Antibody variants against a molybdopterin synthase sulfur carrier subunit

The surface this antibody Fv covers runs from the edge of a sheet across a helical stretch, and it is largely polar, with several acidic side chains. It belongs to the molybdopterin synthase sulfur carrier subunit of Bursaphelenchus. All structures and changes in binding described here are computed, not measured.

Target sequence: MPVKVLLFGKAAELAGKKETFLEVHGEIRYETLLSNVFDSLPELNTIRENCVIAVDQKYGSTNEWFHIKDNTEIAIIPPLSGG

Starting antibody: VH: EVQLQESGPSLVKPSQTLSLTCSVTGDSRTYNSRSWIRKFPGNKLEYMGYISYDGTAYYHPSLKSRISITRDTSKNQYYLQLNSVTTEDTATYYCASGNGHVWGAGTTVTVSS VL: DIVLTQSPATLSVTPGDSVSLSCRASQSVDRLLHWYQQKSHESPRLLIKYASTLESGIPSRFSGSGSGTDFTLSINSVETEDFGMYFCQQTFELPYTFGGGTKLEIK

Predicted complex (target, then binder):
Amino acid sequence: MPVKVLLFGKAAELAGKKETFLEVHGEIRYETLLSNVFDSLPELNTIRENCVIAVDQKYGSTNEWFHIKDNTEIAIIPPLSGG
Amino acid sequence: EVQLQESGPSLVKPSQTLSLTCSVTGDSRTYNSRSWIRKFPGNKLEYMGYISYDGTAYYHPSLKSRISITRDTSKNQYYLQLNSVTTEDTATYYCASGNGHVWGAGTTVTVSS
Amino acid sequence: DIVLTQSPATLSVTPGDSVSLSCRASQSVDRLLHWYQQKSHESPRLLIKYASTLESGIPSRFSGSGSGTDFTLSINSVETEDFGMYFCQQTFELPYTFGGGTKLEIK
Repeated sequence: MPVKVLLFGKAAELAGKKETFLEVHGEIRYETLLSNVFDSLPELNTIRENCVIAVDQKYGSTNEWFHIKDNTEIAIIPPLSGG
Repeated sequence: EVQLQESGPSLVKPSQTLSLTCSVTGDSRTYNSRSWIRKFPGNKLEYMGYISYDGTAYYHPSLKSRISITRDTSKNQYYLQLNSVTTEDTATYYCASGNGHVWGAGTTVTVSS
Repeated sequence: DIVLTQSPATLSVTPGDSVSLSCRASQSVDRLLHWYQQKSHESPRLLIKYASTLESGIPSRFSGSGSGTDFTLSINSVETEDFGMYFCQQTFELPYTFGGGTKLEIK
């Protein structure tokens, strides 16, 4: 089942939508999850380096693993400054 | 392991519609979009567009008036339709994962009278 | 569209030589620059993603460097299986674009 991805601030502006869905399930690294998001929403590539992904409202970090389930929510949180 | 296989006609007449199918086997669900890329004689590569899991499609501006990329998720198939072809559309057509990890074998399409 | 200019167009080397292939972008693509290898009668194969990250399963003799507009693919001690075409691709801005390629051939 696809998983909901919430887009905030500049990410929503660039994508033209406030939510999307990804086909992602099971164990995934933060960097791989980030790659999947930007593969699906190339419009966000210009802010890729400055975005943080949160999984079920917990910010992720490099090398962290996540367990993604059908009811998991992923959030793309862009930088607030300069933006 | 994910494999992509293109299929369709190898010869199409000018002004007709080119229709290609990408069949995906061994689906890993780690690839959320599929793209179409073509390689012209002379080794020039062109990114034609993609379709993401949610059905959102992007098309190269030069093709926008005559290209369609669609999918059937129940069959795990992705489709390219290019209308009103000319001899300049002669190329090898590839389907690929959006992140470039997997490419199909490619199918050569010649547009000729 | 962002233009990627690859140089040289052809690079003739002897196995064991170390080489560098250049890709120059017409505007900054940050680190969103990727390198592919395509041998005769094969599909392109991803070597390096995001300027410098080696793709899983690719030999460590391949490496990438650069950011912004100037990028380099390096092959340390070329092997006979390395001959073929090399393409760079940017994914910073749609439409994505490819360079014209560098042919690596035996001297």

Numbering is sequential along each chain. Antibody residues are marked heavy or light, and unmarked residues are the target's. Each variant is built on and compared with the reference, the best design so far.

Once the starting design has tryptophan in place of light Tyr50, leucine in place of light Phe92 and lysine in place of light Tyr96, predicted affinity is much lower. The original rings rest against Arg48, Thr46 and Pro42 respectively, and light Tyr96 also hydrogen-bonds to Asn45. Lysine is probably a poor substitute for that double role, but the variant cannot be placed reliably, so the cause is uncertain.

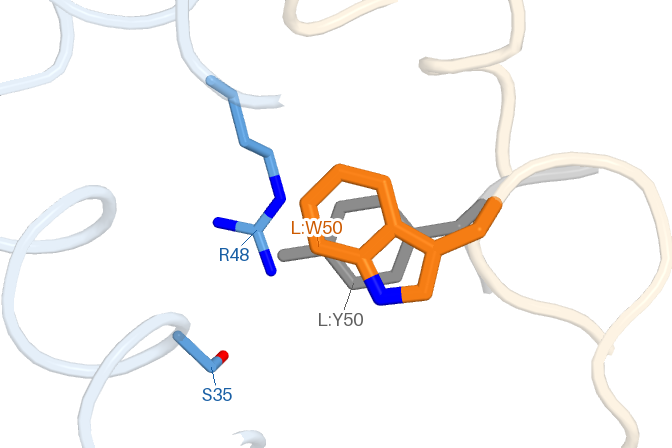
Tryptophan in place of light Tyr50, overlaid on the earlier pose near Ser35 and Arg48, with the old side chain gray, the new one orange and the target blue. Throughout, dashed lines are the polar contacts of just the one model drawn; the text goes by what most predictions agree on, which may be fewer bonds.

The variant with isoleucine in place of heavy Asn32, valine in place of heavy Tyr50 and methionine in place of light Tyr50 has decreased predicted affinity. Heavy Asn32, in CDR-H1, hydrogen-bonds to Asn36 and the Glu23 backbone, which isoleucine's side chain cannot do. The rings against Pro42 and Arg48 go too, and no dependable pose separates these effects.

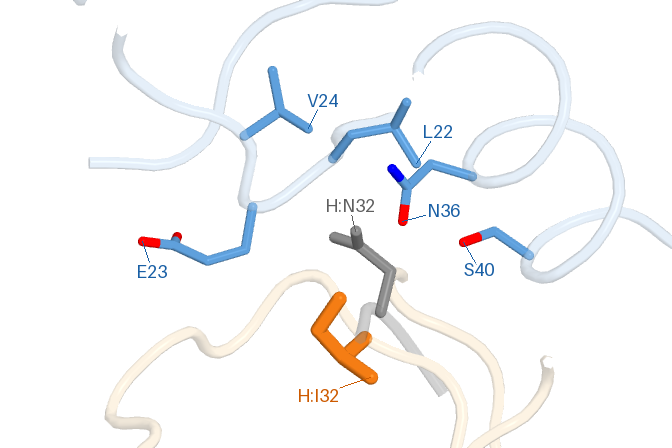
Isoleucine in place of heavy Asn32, overlaid on the earlier pose near Leu22, Glu23 and Asn36.

For asparagine in place of heavy Tyr53, glutamine in place of heavy Thr56 and lysine in place of light Asp30, the predicted call is no real difference. The pose shifts, and heavy Asn53 trades packing on Pro2 and Glu23 for hydrogen bonds to Thr20 and the Phe21 backbone. Heavy position 56 loses its bond to Lys17, while light Lys30 removes a like-charge pairing with Glu49. Gains and losses may cancel, and the reference stays.

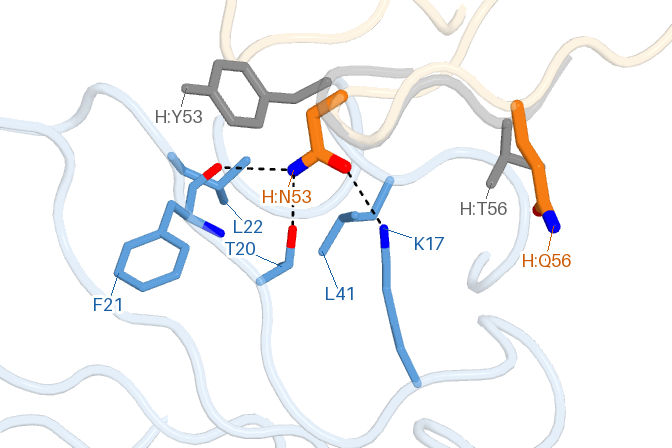
Asparagine in place of heavy Tyr53 and glutamine in place of heavy Thr56, with the old binder overlaid on the new pose near Lys17, Thr20 and Phe21.

The antibody next takes serine in place of heavy Tyr50 and valine in place of heavy Gly98, and the predicted outcome is a decline in binding. Serine is probably too short to cover Pro42 as the ring does, and valine adds bulk where CDR-H3 only grazes Asp39. Without a trustworthy pose, either could be responsible.

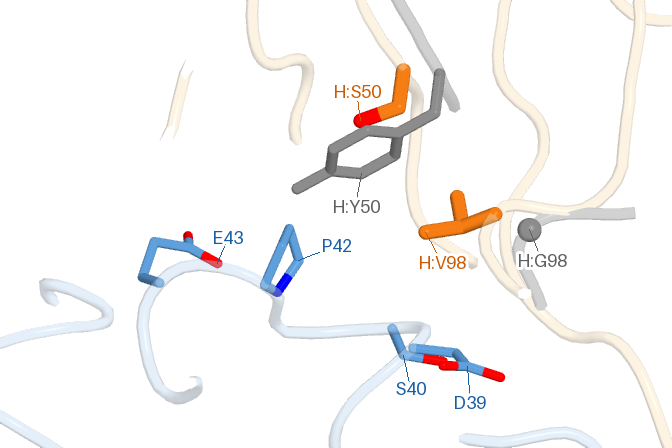
Serine in place of heavy Tyr50 and valine in place of heavy Gly98, near Asp39 and Pro42.

Predicted binding with alanine in place of heavy Ser33 and arginine in place of light Tyr50 is improved. Heavy position 33 gives up a hydrogen bond to Asp39 and settles against Ser40, where the heavy Asn32 backbone also gains a bond. Light Arg50 reaches Ser35 with a hydrogen bond, though it lies against the like-charged Arg48. A closer fit around Ser40 may outweigh that repulsion and the bonds that CDR-H2 loses to Thr20 and Lys17. Both mutations enter the reference.

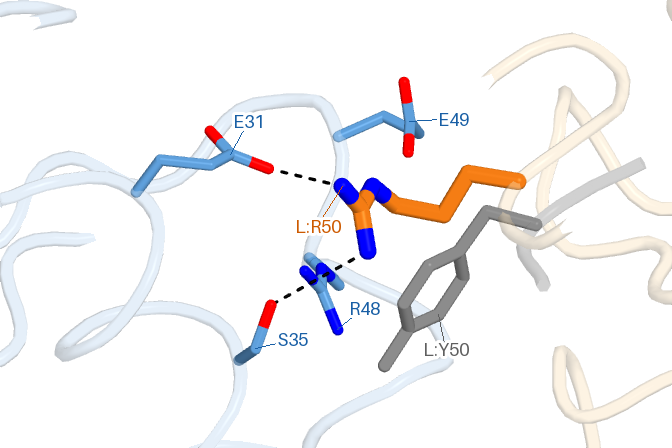
Arginine in place of light Tyr50, near Ser35 and Arg48.

With histidine in place of heavy Asn99 and glutamine in place of light Phe92, the modelled complex shows severely impaired binding. In the reference, heavy Asn99 bonds to both Asp39 and Asn45, and light Phe92 packs on Thr46 and pairs with its backbone. A histidine ring may not fit where the compact amide does, though no reliable pose confirms this.

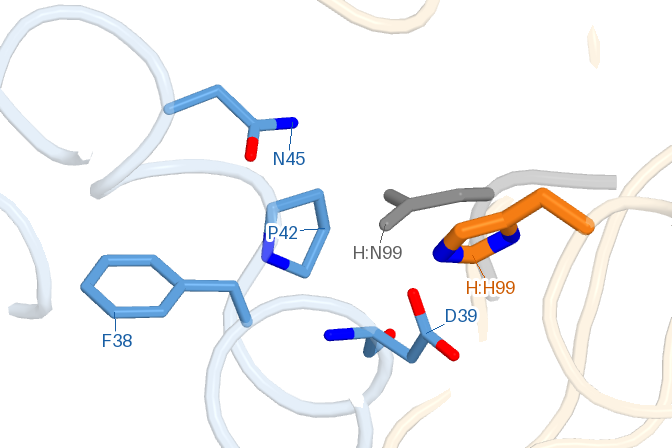
Histidine in place of heavy Asn99, near Asp39 and Asn45.

Once arginine stands in place of heavy Ala33, glycine in place of heavy Tyr50 and arginine in place of light Leu32, affinity is expected to be far lower. The model finds no convincing placement. Plausibly, one arginine crowds Ser40, the other brings positive charge to where leucine packs on Asn45 and Arg48, and glycine abandons Pro42 and a hydrogen bond to Glu43.

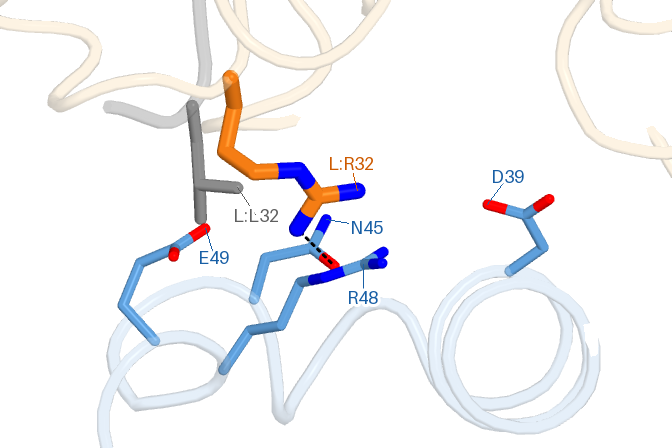
Arginine in place of light Leu32, near Asn45, Arg48 and Glu49.

The variant with glutamine in place of heavy Ser52, asparagine in place of light Asp30 and serine in place of light Arg31 has increased predicted affinity. Heavy Ser52 only brushes Ser40, whereas the longer glutamine hydrogen-bonds to both Lys17 and Glu43, as suits an amide that can accept and donate. Light Asn30 keeps the contact with Glu49 without a negative charge, and light position 31 hardly touches Glu49 before or after. The glutamine bridge is an appealing explanation but is not tested alone. All three mutations carry forward.

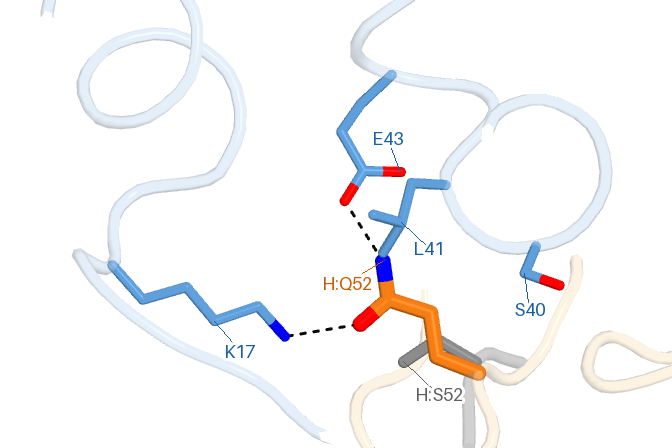
Glutamine in place of heavy Ser52, near Lys17 and Glu43.

For alanine in place of heavy Gln52, tryptophan in place of heavy Thr56 and asparagine in place of light Phe92, the predicted call is much worse. Alanine cannot bridge Lys17 and Glu43, tryptophan adds bulk beside Lys17, and the ring on Thr46 disappears. The pose is too uncertain to apportion the loss.

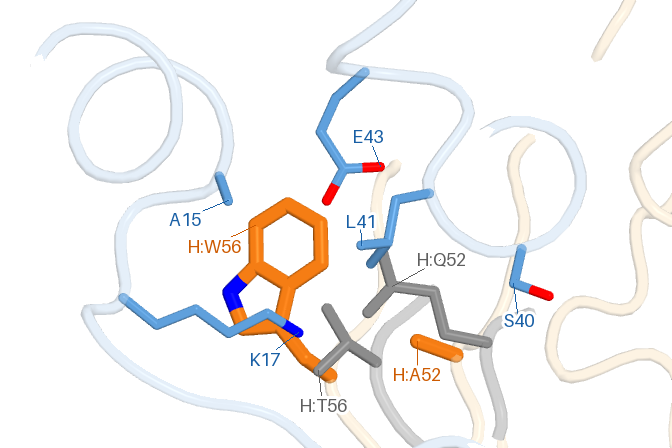
Alanine in place of heavy Gln52 and tryptophan in place of heavy Thr56, near Lys17 and Glu43.

The reference then receives phenylalanine in place of heavy Gly98 and tyrosine in place of light Ser31, and the predicted outcome is a steep decline. The original residues only skim Asp39 and Glu49 respectively. No settled pose emerges, but together with the earlier valine, this suggests that heavy position 98 has little spare room.

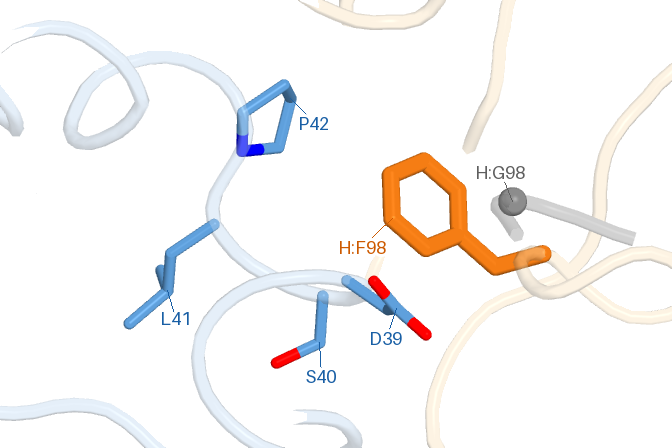
Phenylalanine in place of heavy Gly98, near Asp39, Ser40 and Pro42.

Predicted binding with phenylalanine in place of heavy Tyr31 and tyrosine in place of light Arg50 is improved. The restored light Tyr50 packs on Arg48 and hydrogen-bonds to it, replacing a like-charge pairing, and heavy Ala33 gains contact with Pro42. Heavy position 31 makes no lasting contact with either ring, so its contribution is unexplained. In hindsight, the earlier gain may owe more to heavy Ala33 than to the arginine. This variant becomes the reference.

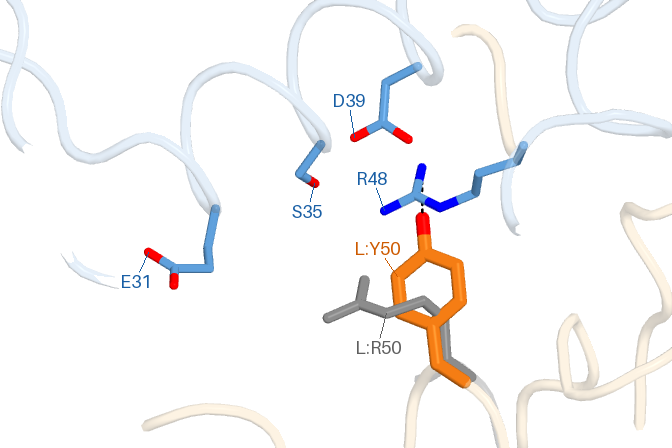
Tyrosine in place of light Arg50, near Ser35 and Arg48.

With asparagine in place of heavy Thr30 and isoleucine in place of light Phe92, the modelled complex shows essentially unchanged binding. Heavy position 30 exchanges packing on Asn36 for a hydrogen bond to the His25 backbone. Light Ile92 keeps both the packing and the backbone bond with Thr46, so a ring seems unnecessary there. Neither mutation is kept.

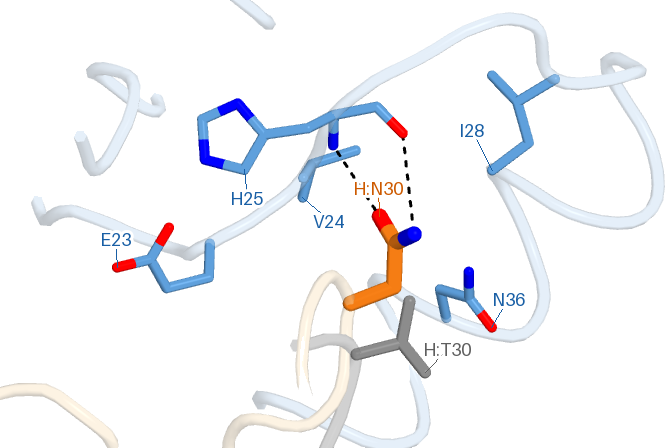
Asparagine in place of heavy Thr30, near His25 and Asn36.

Once the sequence has lysine in place of heavy Asn32 and valine in place of heavy Asp54, predicted affinity is much lower. Heavy Asn32 nestles among Leu22, Glu23 and Ser40, where lysine may be too long. Valine can form neither the aspartate's salt bridge with Lys17 nor its hydrogen bond to Thr20. Both readings are inferences, since the variant has no secure pose.

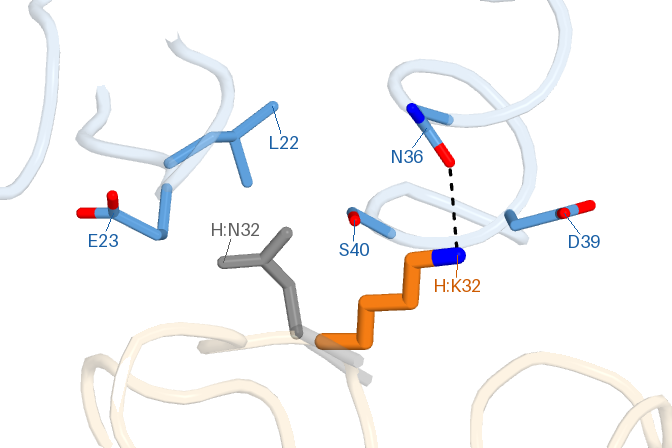
Lysine in place of heavy Asn32, near Leu22, Glu23 and Ser40.

The variant with glutamine in place of heavy Ala33, arginine in place of heavy Tyr50 and arginine in place of heavy Asn99 has sharply decreased predicted affinity. The original residues together cover the stretch from Asp39 to Asn45. Its acidic residues might seem to invite arginine, but fit probably matters more than charge here, and the model cannot place the variant with confidence.

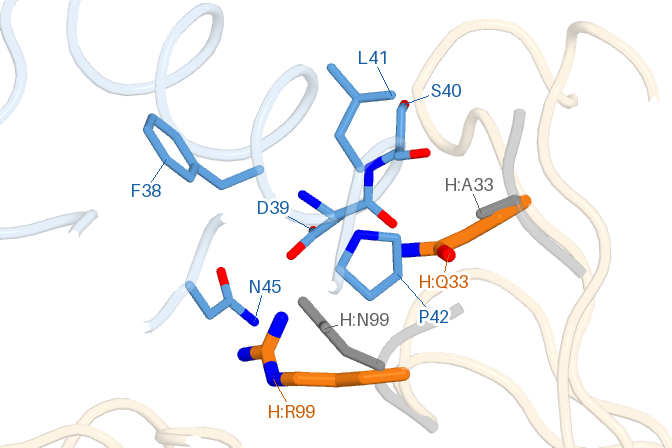
Glutamine in place of heavy Ala33 and arginine in place of heavy Asn99, overlaid on the earlier pose near Asp39, Ser40, Pro42 and Asn45.

For proline in place of heavy Tyr53, valine in place of heavy Asp54 and leucine in place of light Thr91, the predicted call is far worse, with no credible pose. Proline removes a ring lying on Pro2, Phe21 and Glu23 and may distort CDR-H2, while valine again forfeits the Lys17 salt bridge. Light Thr91 bonds to Asn45 through its backbone, so leucine's effect is harder to judge.

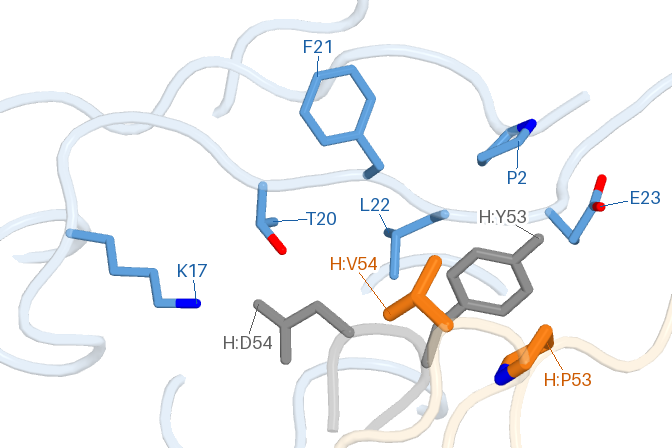
Proline in place of heavy Tyr53 and valine in place of heavy Asp54, near Pro2, Lys17, Phe21 and Glu23.

The antibody takes arginine in place of heavy Asn32 and aspartate in place of heavy Gln52, and the predicted outcome is a large decline. Like isoleucine and lysine, arginine probably cannot copy the small amide's bonds to Ser40 and the Glu23 backbone. Aspartate is shorter than glutamine and might attract Lys17 yet repel Glu43. The pose is again unresolved.

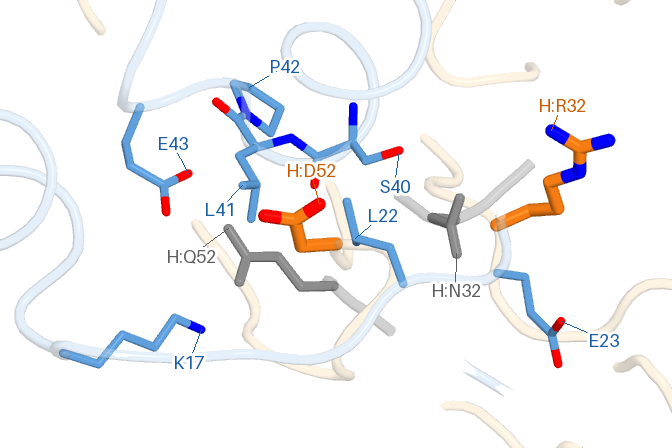
Arginine in place of heavy Asn32 and aspartate in place of heavy Gln52, overlaid on the earlier pose near Lys17, Glu23, Ser40 and Glu43.

The best design overall is the reference that regains light Tyr50. It differs from the start by heavy Phe31, Ala33 and Gln52 and light Asn30 and Ser31. It is predicted to bind far better, with moderate confidence in the modelled interface.

Final antibody: VH: EVQLQESGPSLVKPSQTLSLTCSVTGDSRTFNARSWIRKFPGNKLEYMGYIQYDGTAYYHPSLKSRISITRDTSKNQYYLQLNSVTTEDTATYYCASGNGHVWGAGTTVTVSS VL: DIVLTQSPATLSVTPGDSVSLSCRASQSVNSLLHWYQQKSHESPRLLIKYASTLESGIPSRFSGSGSGTDFTLSINSVETEDFGMYFCQQTFELPYTFGGGTKLEIK

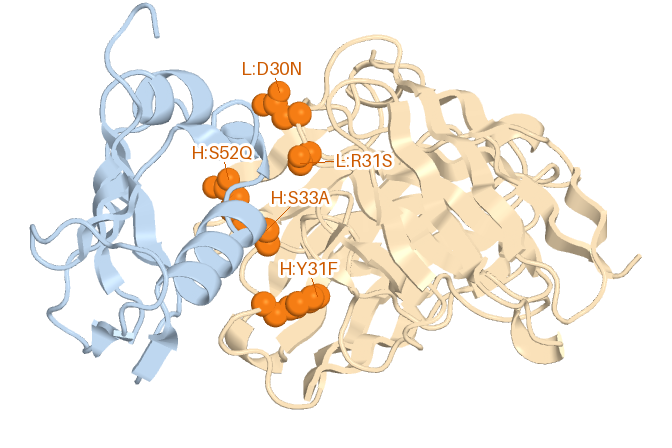
The whole final complex, with the target pale blue, the antibody pale orange and side chains that differ from the start as orange spheres.

Against this target, the predictions favor compact polar groups supported by aromatic packing. On the heavy chain, that means asparagine at 32 for Glu23 and Ser40, alanine at 33 against Ser40 and Pro42, tyrosine at 50 over Pro42, glutamine at 52 between Lys17 and Glu43, aspartate at 54 for Lys17, and asparagine at 99 between Asp39 and Asn45. On the light chain, they favor tyrosine at 50 for Arg48, tyrosine at 96 for Pro42 and Asn45, phenylalanine or isoleucine at 92 against Thr46, and neutral residues near Glu49. They argue against bulk at heavy 33 and 98, long basic side chains at heavy 32 and 99, and losing the heavy Tyr50 ring or the heavy Asp54 charge. Every variant combines mutations, so each preference is an inference about its position.